# Antibody Fv design against a MerR family regulator

The target was a MerR family transcriptional regulator from Bacteroidota.

Target sequence: MDIAELPPEKLYFSIGEVAEMLAINQSNIRYWEKEFDFLQPKKNKKGNRMYTRKDLENVRLIFHLTKEKGYTIEGAKKVLSDKRADAEKIAEVSARLKRIRAELIALKDSI

Starting Fv, numbered sequentially along each chain: VH: QVQLVQSGAEVKKPGASVKVSCKAFGYTFTTRVIHWVRQAPGQGLEWVGWITTIFGLINYAQKFQGRVTMTRDTSISTAYMELSRLRSDDTAVYYCARGFGDPFILAIWGQGTMVTVSS VL: DIQMTQSPSSVSASVGDRVTIACRASESISNYLNWYQQRPGKAPQLLIYAASSLQSGVPSRFSGSGSGTDFTLTINSLQPEDFATYYCQQAYSSSVTFGGGTKLEIK

Predicted starting complex, target first:
Amino acid sequence: MDIAELPPEKLYFSIGEVAEMLAINQSNIRYWEKEFDFLQPKKNKKGNRMYTRKDLENVRLIFHLTKEKGYTIEGAKKVLSDKRADAEKIAEVSARLKRIRAELIALKDSI
Amino acid sequence: QVQLVQSGAEVKKPGASVKVSCKAFGYTFTTRVIHWVRQAPGQGLEWVGWITTIFGLINYAQKFQGRVTMTRDTSISTAYMELSRLRSDDTAVYYCARGFGDPFILAIWGQGTMVTVSS
Amino acid sequence: DIQMTQSPSSVSASVGDRVTIACRASESISNYLNWYQQRPGKAPQLLIYAASSLQSGVPSRFSGSGSGTDFTLTINSLQPEDFATYYCQQAYSSSVTFGGGTKLEIK
Repeated sequence: MDIAELPPEKLYFSIGEVAEMLAINQSNIRYWEKEFDFLQPKKNKKGNRMYTRKDLENVRLIFHLTKEKGYTIEGAKKVLSDKRADAEKIAEVSARLKRIRAELIALKDSI
Repeated sequence: QVQLVQSGAEVKKPGASVKVSCKAFGYTFTTRVIHWVRQAPGQGLEWVGWITTIFGLINYAQKFQGRVTMTRDTSISTAYMELSRLRSDDTAVYYCARGFGDPFILAIWGQGTMVTVSS
Repeated sequence: DIQMTQSPSSVSASVGDRVTIACRASESISNYLNWYQQRPGKAPQLLIYAASSLQSGVPSRFSGSGSGTDFTLTINSLQPEDFATYYCQQAYSSSVTFGGGTKLEIK
């Protein structure tokens, strides 16, 4: 998970920051909050969403299933209802493998 | 306070490559998207692509697919665009621009980098 | 890709005039339409986002309207600094596209 590159002192992220991290509209994230029970970020006194790093992991998981694996929302719900822990592990491993592949390509090009 | 500062002008021959840098100041680099947009002399704006900084997700305009590579170095808050197999019609000012809570609203722009391709 | 068509390609006007610039999308983009101003030799600057929302620091003589496929930028009471090129841009698709631009020239 590339989240380790985020500044360690930054505990919360706005919906706008999450949208930009994934290059998706904020409305897409709000829709996922409606559709997926485990994605329920706290809100501050002004009503603004406060995404934690765990919330980012959850958004990244939904992104992986819907945007990278091509599941419909209903298909993603089915996968998650039966195998949430396995799906989270798969997404984590996939993110690590993508990062490792990118690092190997960069190393190859630098030689 | 918030700004994007780009590398200096480049003069290249056809067939070469160019790599333009875009250094971010005054905000958390890893939570934003960076776009690249070019403008040939006397012409309009042409979107080249975007990169997300934390996850390195990319999307290139189809016209540049296979010739453009966008990267970033989070340790120095810098994004890069590399364009290979340059042609004379790649002569343009290349801008980087940042999202603003919506990844596709380009609110903060770099000063531009002139790339001239001539024999 | 979503094609963005601006009209007119250029317009001549005098200080104090009201100018209207049109932008048409090849398919519905809801209100995901931005306007940029570019003065000669300068980088573009965001003027309007979400079809009608003014960016901070933009004078109230600028306004945007429209949704779906048809959008309008209006400049009331032109000032000398408004003579520039204006671009629309759709933000609906992750593959961004700009209109061809409208050059606003002093008459």

No affinity experiments stood behind this work; all structures and binding outcomes were computed predictions.

## Heavy V33T and F100L

Heavy V33T with F100L made predicted binding much weaker than in the starting design, which remained the template for further swaps. Heavy V33 had packed against target E20, and the backbones of heavy V33 and F100 had both hydrogen-bonded to that glutamate. The mutant could not be placed reliably on the target. Backbone bonds need no particular side chain, so a change in loop shape was one possible cause.

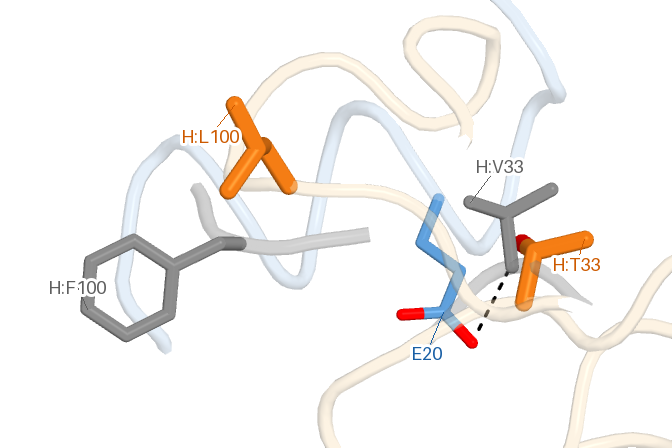
Heavy V33T and F100L beside target E20, with old side chains in gray, new ones in orange and target residues in blue. Dashes in these pictures mark polar contacts in a single prediction; the text follows the consensus of the predictions, so the two can differ.

## Heavy V33T and light Y92K

The prediction for heavy V33T with light Y92K was an improvement. Heavy T33 kept its backbone bond to target E20 and replaced valine's packing with a hydrogen bond to the E20 backbone. Threonine is shaped like valine but carries a hydroxyl, which plausibly suited this polar spot. Light residue 92 only grazed target N25, before and after.

Neither swap could be credited separately, and both entered the template. With V33T tolerated here, heavy F100L became the likelier source of the earlier loss.

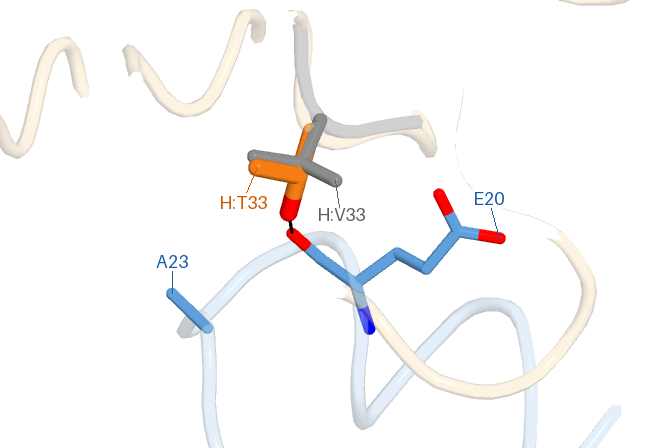
Heavy V33T with target E20 and A23.

## Heavy I54R and L57V

The modelled affinity of the heavy I54R and L57V mutant came out far behind the template's. Heavy I54 had rested on target D2, E5, L6 and M21, and heavy L57 on target L22 and F63. No dependable complex emerged. Despite the nearby acids, arginine may have fitted poorly against leucine and methionine, or valine may have been too short to reach its partners. Both swaps were dropped.

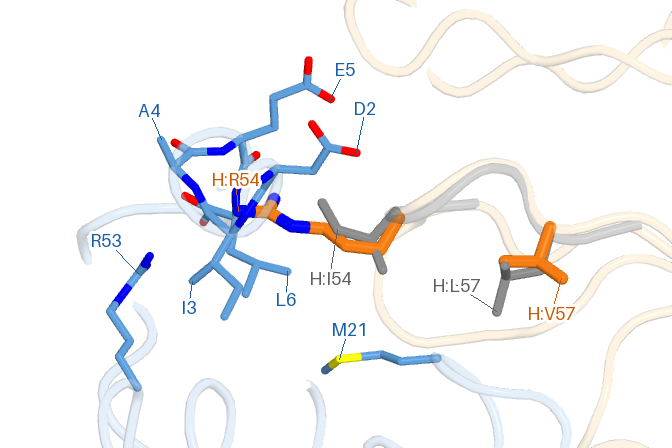
Heavy I54R and L57V overlaid on the template's pose, near target D2, E5, L6 and M21.

## Heavy T30L, I54L and I105T, light A91S

With heavy T30L, I54L and I105T plus light A91S, interaction with the target was predicted to be favoured over the template's. Heavy T30 had only brushed the target, whereas L30 packed against target L6. Heavy L54 also met target L6, exchanging isoleucine's contacts with D2, E5 and M21 for M1 and I3. Heavy residue 105 had no lasting contact in either form, and light residue 91 still only skimmed target N25.

Elsewhere, heavy R32 stopped packing against target E20, heavy T52 left target L22, and heavy T74 lost a hydrogen bond to target E5. Better hydrophobic coverage of the target's N-terminal stretch may have outweighed these losses, though no swap was isolated. All four joined the template.

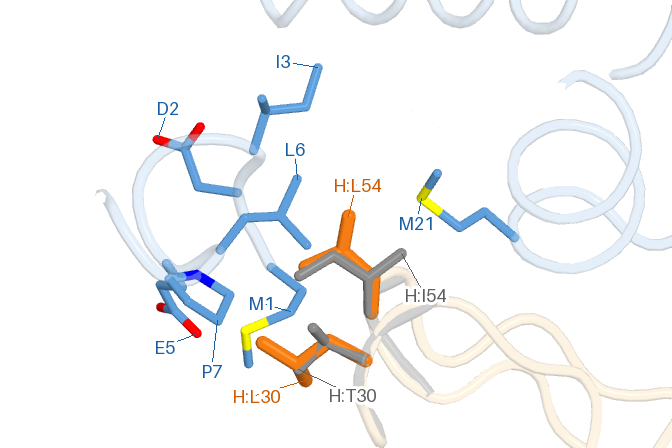
Heavy I54L and T30L among target M1, D2, I3, E5, L6, P7 and M21.

## Heavy L30M, G101R and P103K, light Y32L

Heavy L30M, G101R and P103K with light Y32L made computed binding far weaker, and the template stood. The heavy G101 backbone had bonded to target E20 and Q26, while heavy P103 lay against target A19, E20, A23 and I24. Heavy L30 had covered target L6, and light Y32 had been peripheral. The mutant had no convincing placement, perhaps because long, charged residues could not preserve a CDR-H3 shape built on glycine and proline.

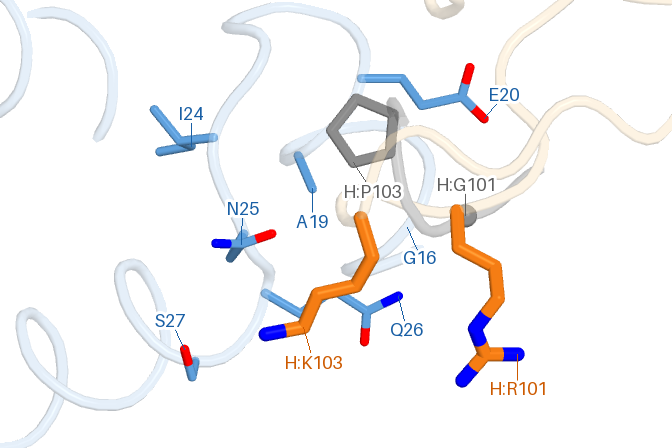
Heavy P103K and G101R on the template's pose, near target A19, E20, I24 and Q26.

## Heavy T31H, G101R and D102V, light K92H

Heavy T31H, G101R and D102V with light K92H amounted to a large predicted setback and were discarded. Heavy T31 had nestled against target F13, E17 and M21, hydrogen-bonding to E17. Heavy D102 and light K92 had made only glancing contacts. No trustworthy pose remained. Histidine may have crowded the threonine's site, although heavy G101R, shared with the previous mutant, was also a suspect.

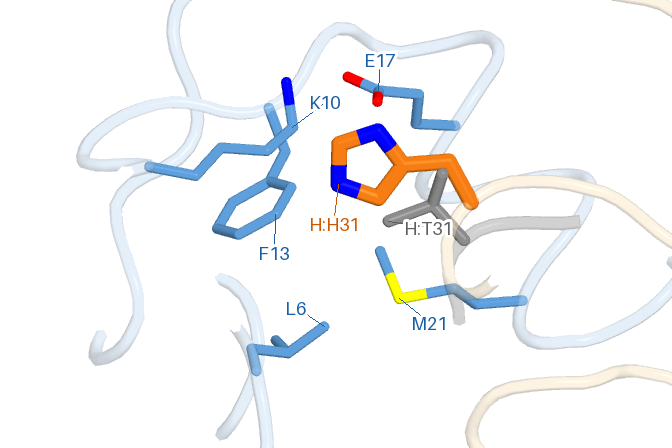
Heavy T31H on the template's pose, near target F13, E17 and M21.

## Heavy T33R and F104L

Set against the template, the heavy T33R and F104L mutant fell far behind in predicted affinity and was not kept. Heavy T33 had hydrogen-bonded with target E20, and heavy F104 had covered target A23. Arginine beside a glutamate might suggest a salt bridge, yet the mutant found no reliable binding position. There may have been too little room for it, or leucine may have been a poor substitute for the aromatic ring.

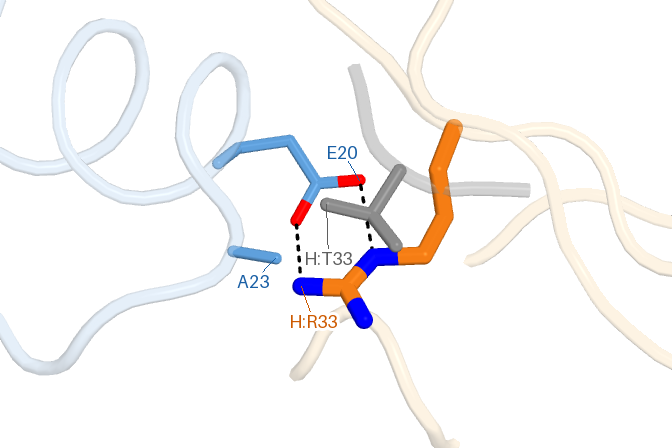
Heavy T33R with target E20 and A23.

## Heavy W50V and F55I

Under heavy W50V and F55I, the modelled interaction was strongly disfavoured, so the template was unchanged. Heavy W50 had touched target A23, but valine made no steady contact. Heavy F55 had packed against target I3, M21, L22 and R60, whereas isoleucine met only target D2.

Heavy T33 also traded its bond to the target E20 backbone for one to the side chain. New packing of heavy L30 on target E5 and heavy R32 on target E20 did not compensate. The smaller, branched residues apparently could not cover the largely hydrophobic surface that the rings had reached.

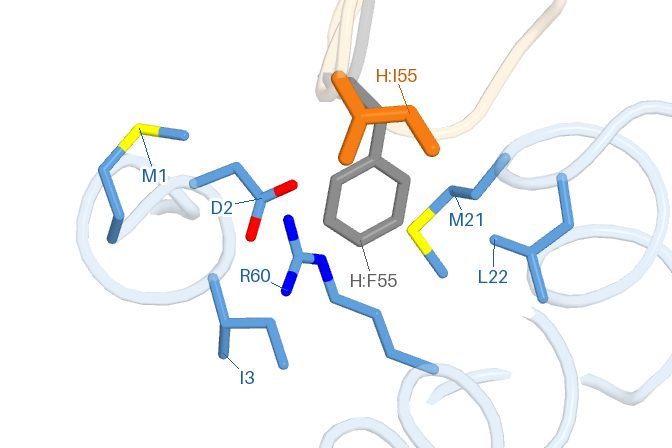
Heavy F55I with target M1, D2, I3, M21, L22 and R60.

## Heavy R32N and T52I

Heavy R32N with T52I made expected binding much weaker, and neither was retained. Heavy R32 had formed a salt bridge with target E20, and heavy T52 had sat against target M21 and A23. The mutant's pose was uncertain, but neutral asparagine could not have supplied that charge pairing. Isoleucine may also have been too bulky so close to the target.

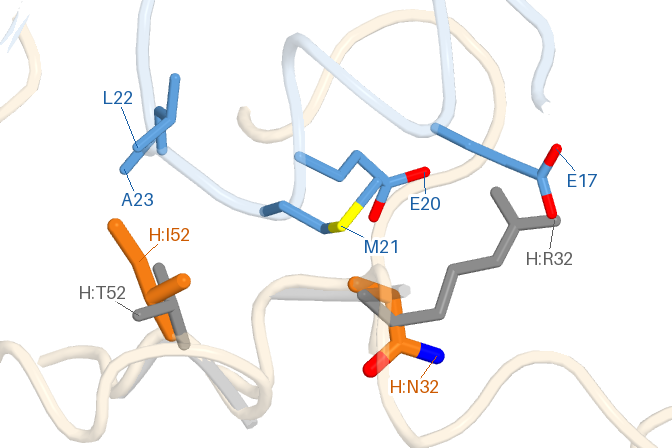
Heavy T52I and R32N overlaid on the template's pose, near target E20, M21 and A23.

## Heavy T28Y, W50Y, F55L and G101W

The computed result for heavy T28Y, W50Y, F55L and G101W was a major setback, leaving the template as it was. Heavy T28 had touched target P7, while the other three positions engaged the stretch from target E20 to Q26. No clear binding mode survived. Shrinking two aromatic side chains while replacing glycine with tryptophan could have created both gaps and clashes.

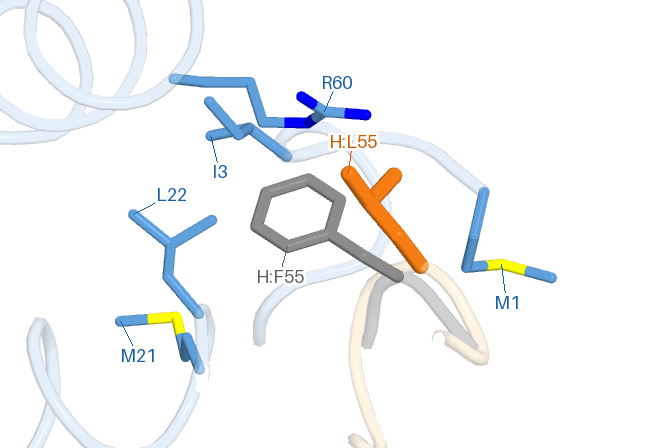
Heavy F55L on the template's pose, near target I3, M21, L22 and R60.

## Heavy F55I, G101T and P103G, light Y32E

The mutant carrying heavy F55I, G101T and P103G with light Y32E trailed the template badly in predicted affinity and was set aside. It removed the heavy F55 ring from target M21 and L22, and the heavy P103 ring from around target A23. Light Y32 had scarcely reached target N25 and S27. No reliable pose was found. Lost packing was a plausible cause, as was a CDR-H3 loop stiffened at position 101 and loosened at 103.

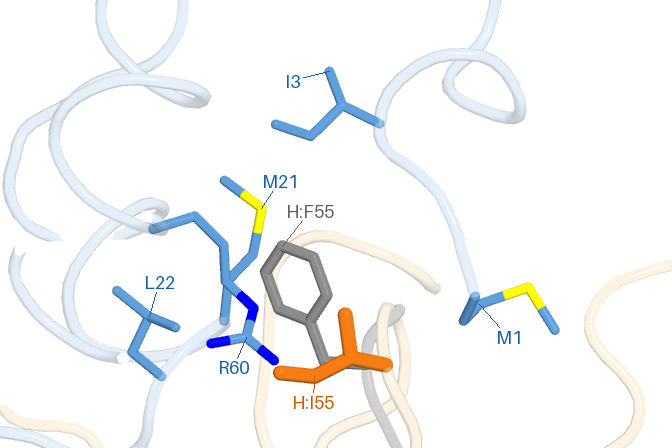
Heavy F55I on the template's pose, near target I3, M21, L22 and R60.

## Heavy T28I and A107G

With heavy T28I and A107G, interaction with the target was computed to be more favourable. Heavy I28 kept threonine's contact with target P7 and added K10, possibly because the larger hydrophobic side chain reached lysine's hydrocarbon stem. Heavy L30 gained packing on target E5, while heavy T31 lost its hydrogen bond to target E17. Heavy residue 107 had no steady target contact before or after, so any contribution from it went unexplained. Both swaps were carried into the template.

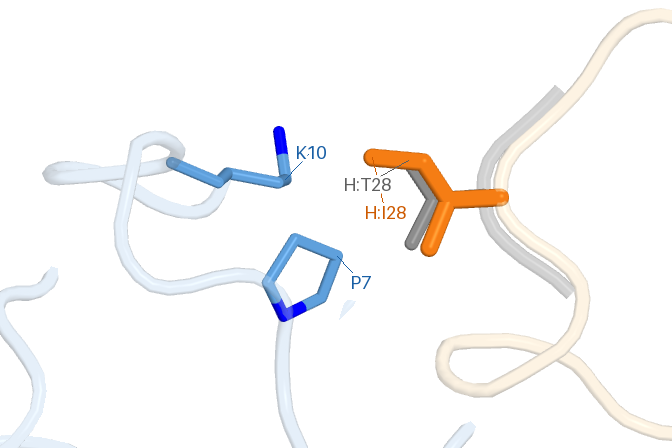
Heavy T28I with target P7 and K10.

## Heavy G99N and F100L

Heavy G99N with F100L weakened predicted binding sharply, and both were dropped. Heavy G99 had lain just within reach of target E20, and heavy F100 had bonded to it through the backbone. Like the earlier F100L mutant, this one lacked a dependable pose. The phenylalanine may have braced the loop, although the added asparagine side chain could also have distorted it.

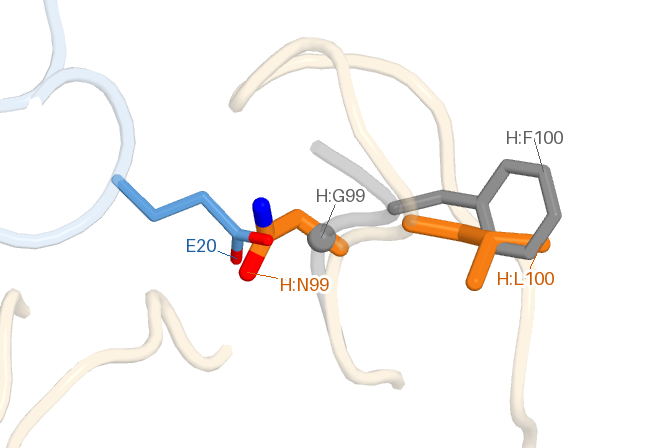
Heavy G99N and F100L overlaid on the template's pose, beside target E20.

## Heavy T31W, W50F, T52Y and G101K

Heavy T31W, W50F, T52Y and G101K added up to a severe predicted setback, and the template held. The small heavy T31 and T52 had both packed against target M21, where large rings may not have fitted. The mutant also altered heavy W50 at target A23 and heavy G101 at target E20 and Q26. It could not be placed with confidence, and these effects could not be separated.

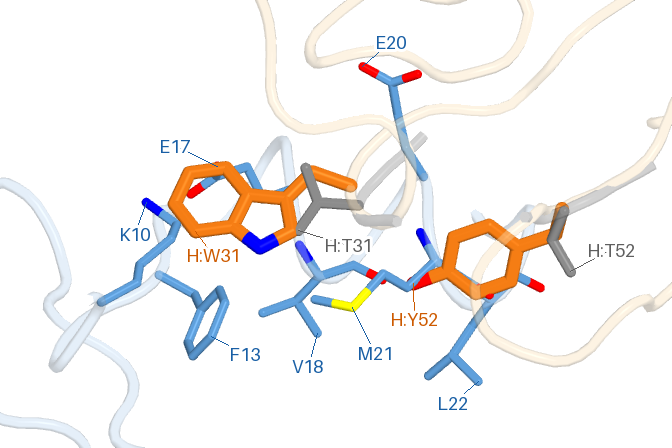
Heavy T31W and T52Y on the template's pose, near target F13, E17, E20 and M21.

## Heavy T52Y, F55E and G101L, light S91H

With heavy T52Y, F55E and G101L plus light S91H, modelled affinity came out far below the template's, and none was adopted. The binding position was again unresolved. Glutamate at heavy 55 might have paired with target R60, but it was chemically ill suited to phenylalanine's other partners, target I3, M21 and L22. Added bulk at heavy 52 and 101 offered further explanations, while light S91 had hardly touched target N25.

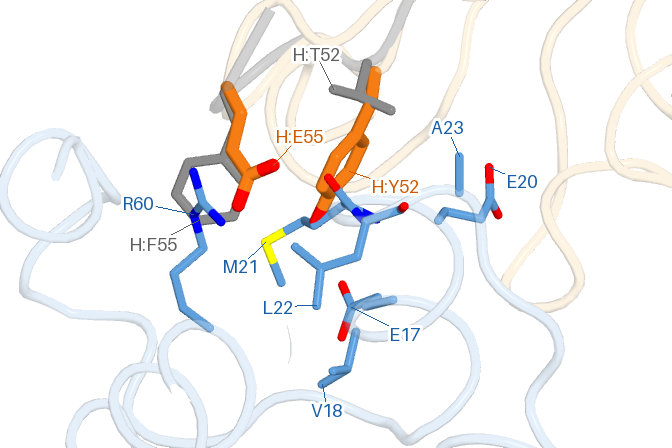
Heavy F55E and T52Y on the template's pose, near target M21, L22, A23 and R60.

## Heavy L54W and G101A

Under heavy L54W and G101A, binding was predicted to be greatly disfavoured, and the template was kept. Heavy L54 by then rested on target D2 and L6, and heavy G101 still bonded to target E20 and Q26. The mutant gave no credible complex. Tryptophan may have been too large for a site that had accepted isoleucine and leucine, or even alanine's methyl group may have disturbed the glycine's backbone geometry.

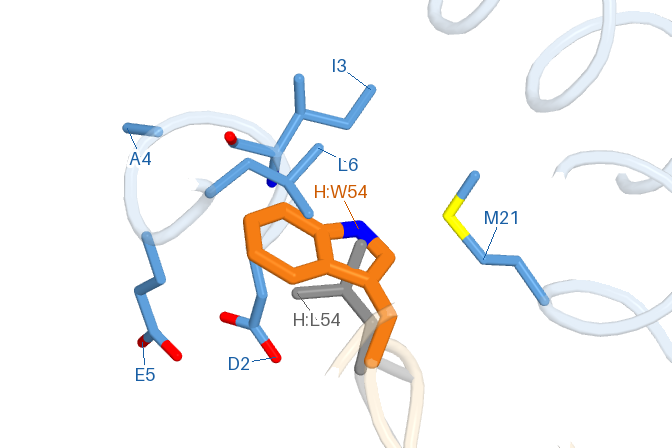
Heavy L54W overlaid on the template's pose, near target D2, I3, E5, L6 and M21.

## Combined swaps: heavy T28I, T30L, V33T, I54L, I105T and A107G, light A91S and Y92K

The best design carried these eight swaps and was predicted to bind far better than the starting Fv, with a confidently modelled interface. The heavy chain supplied most of it. At the edge, light Y32 hydrogen-bonded to target S27, and the light K92 backbone to target N25.

Final sequence: VH: QVQLVQSGAEVKKPGASVKVSCKAFGYIFLTRTIHWVRQAPGQGLEWVGWITTLFGLINYAQKFQGRVTMTRDTSISTAYMELSRLRSDDTAVYYCARGFGDPFTLGIWGQGTMVTVSS VL: DIQMTQSPSSVSASVGDRVTIACRASESISNYLNWYQQRPGKAPQLLIYAASSLQSGVPSRFSGSGSGTDFTLTINSLQPEDFATYYCQQSKSSSVTFGGGTKLEIK

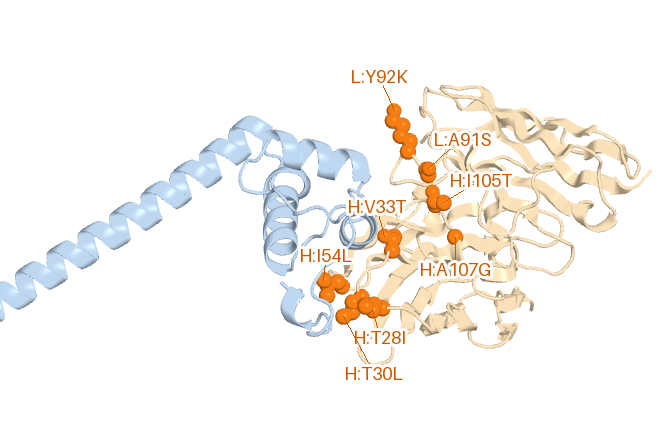
The final complex, with the target in pale blue, the binder in pale orange and side chains that differ from the start as orange spheres.

## What the predictions favoured against this target

Target E20 was the polar centre, held by a salt bridge from heavy R32 and hydrogen bonds from heavy T33, F100 and G101. The predictions favoured a positive charge at heavy 32, a compact hydroxyl-bearing residue at 33, and keeping the glycines, phenylalanines and proline of CDR-H3.

Around target M21, L22 and A23, they favoured aromatic rings at heavy 50, 55 and 104, leucine at 57, proline at 103, and small threonines at 31 and 52. The target's N-terminal stretch, especially L6 and P7, was best served by medium-sized aliphatic residues at heavy 28, 30 and 54.

The changes to avoid were shrinking the aromatic residues, enlarging the close-fitting threonines, putting charges into hydrophobic contacts and replacing heavy G101. Every mutant lacking that glycine was predicted to bind far worse. Because swaps always came in groups, these preferences remained inferences about individual positions.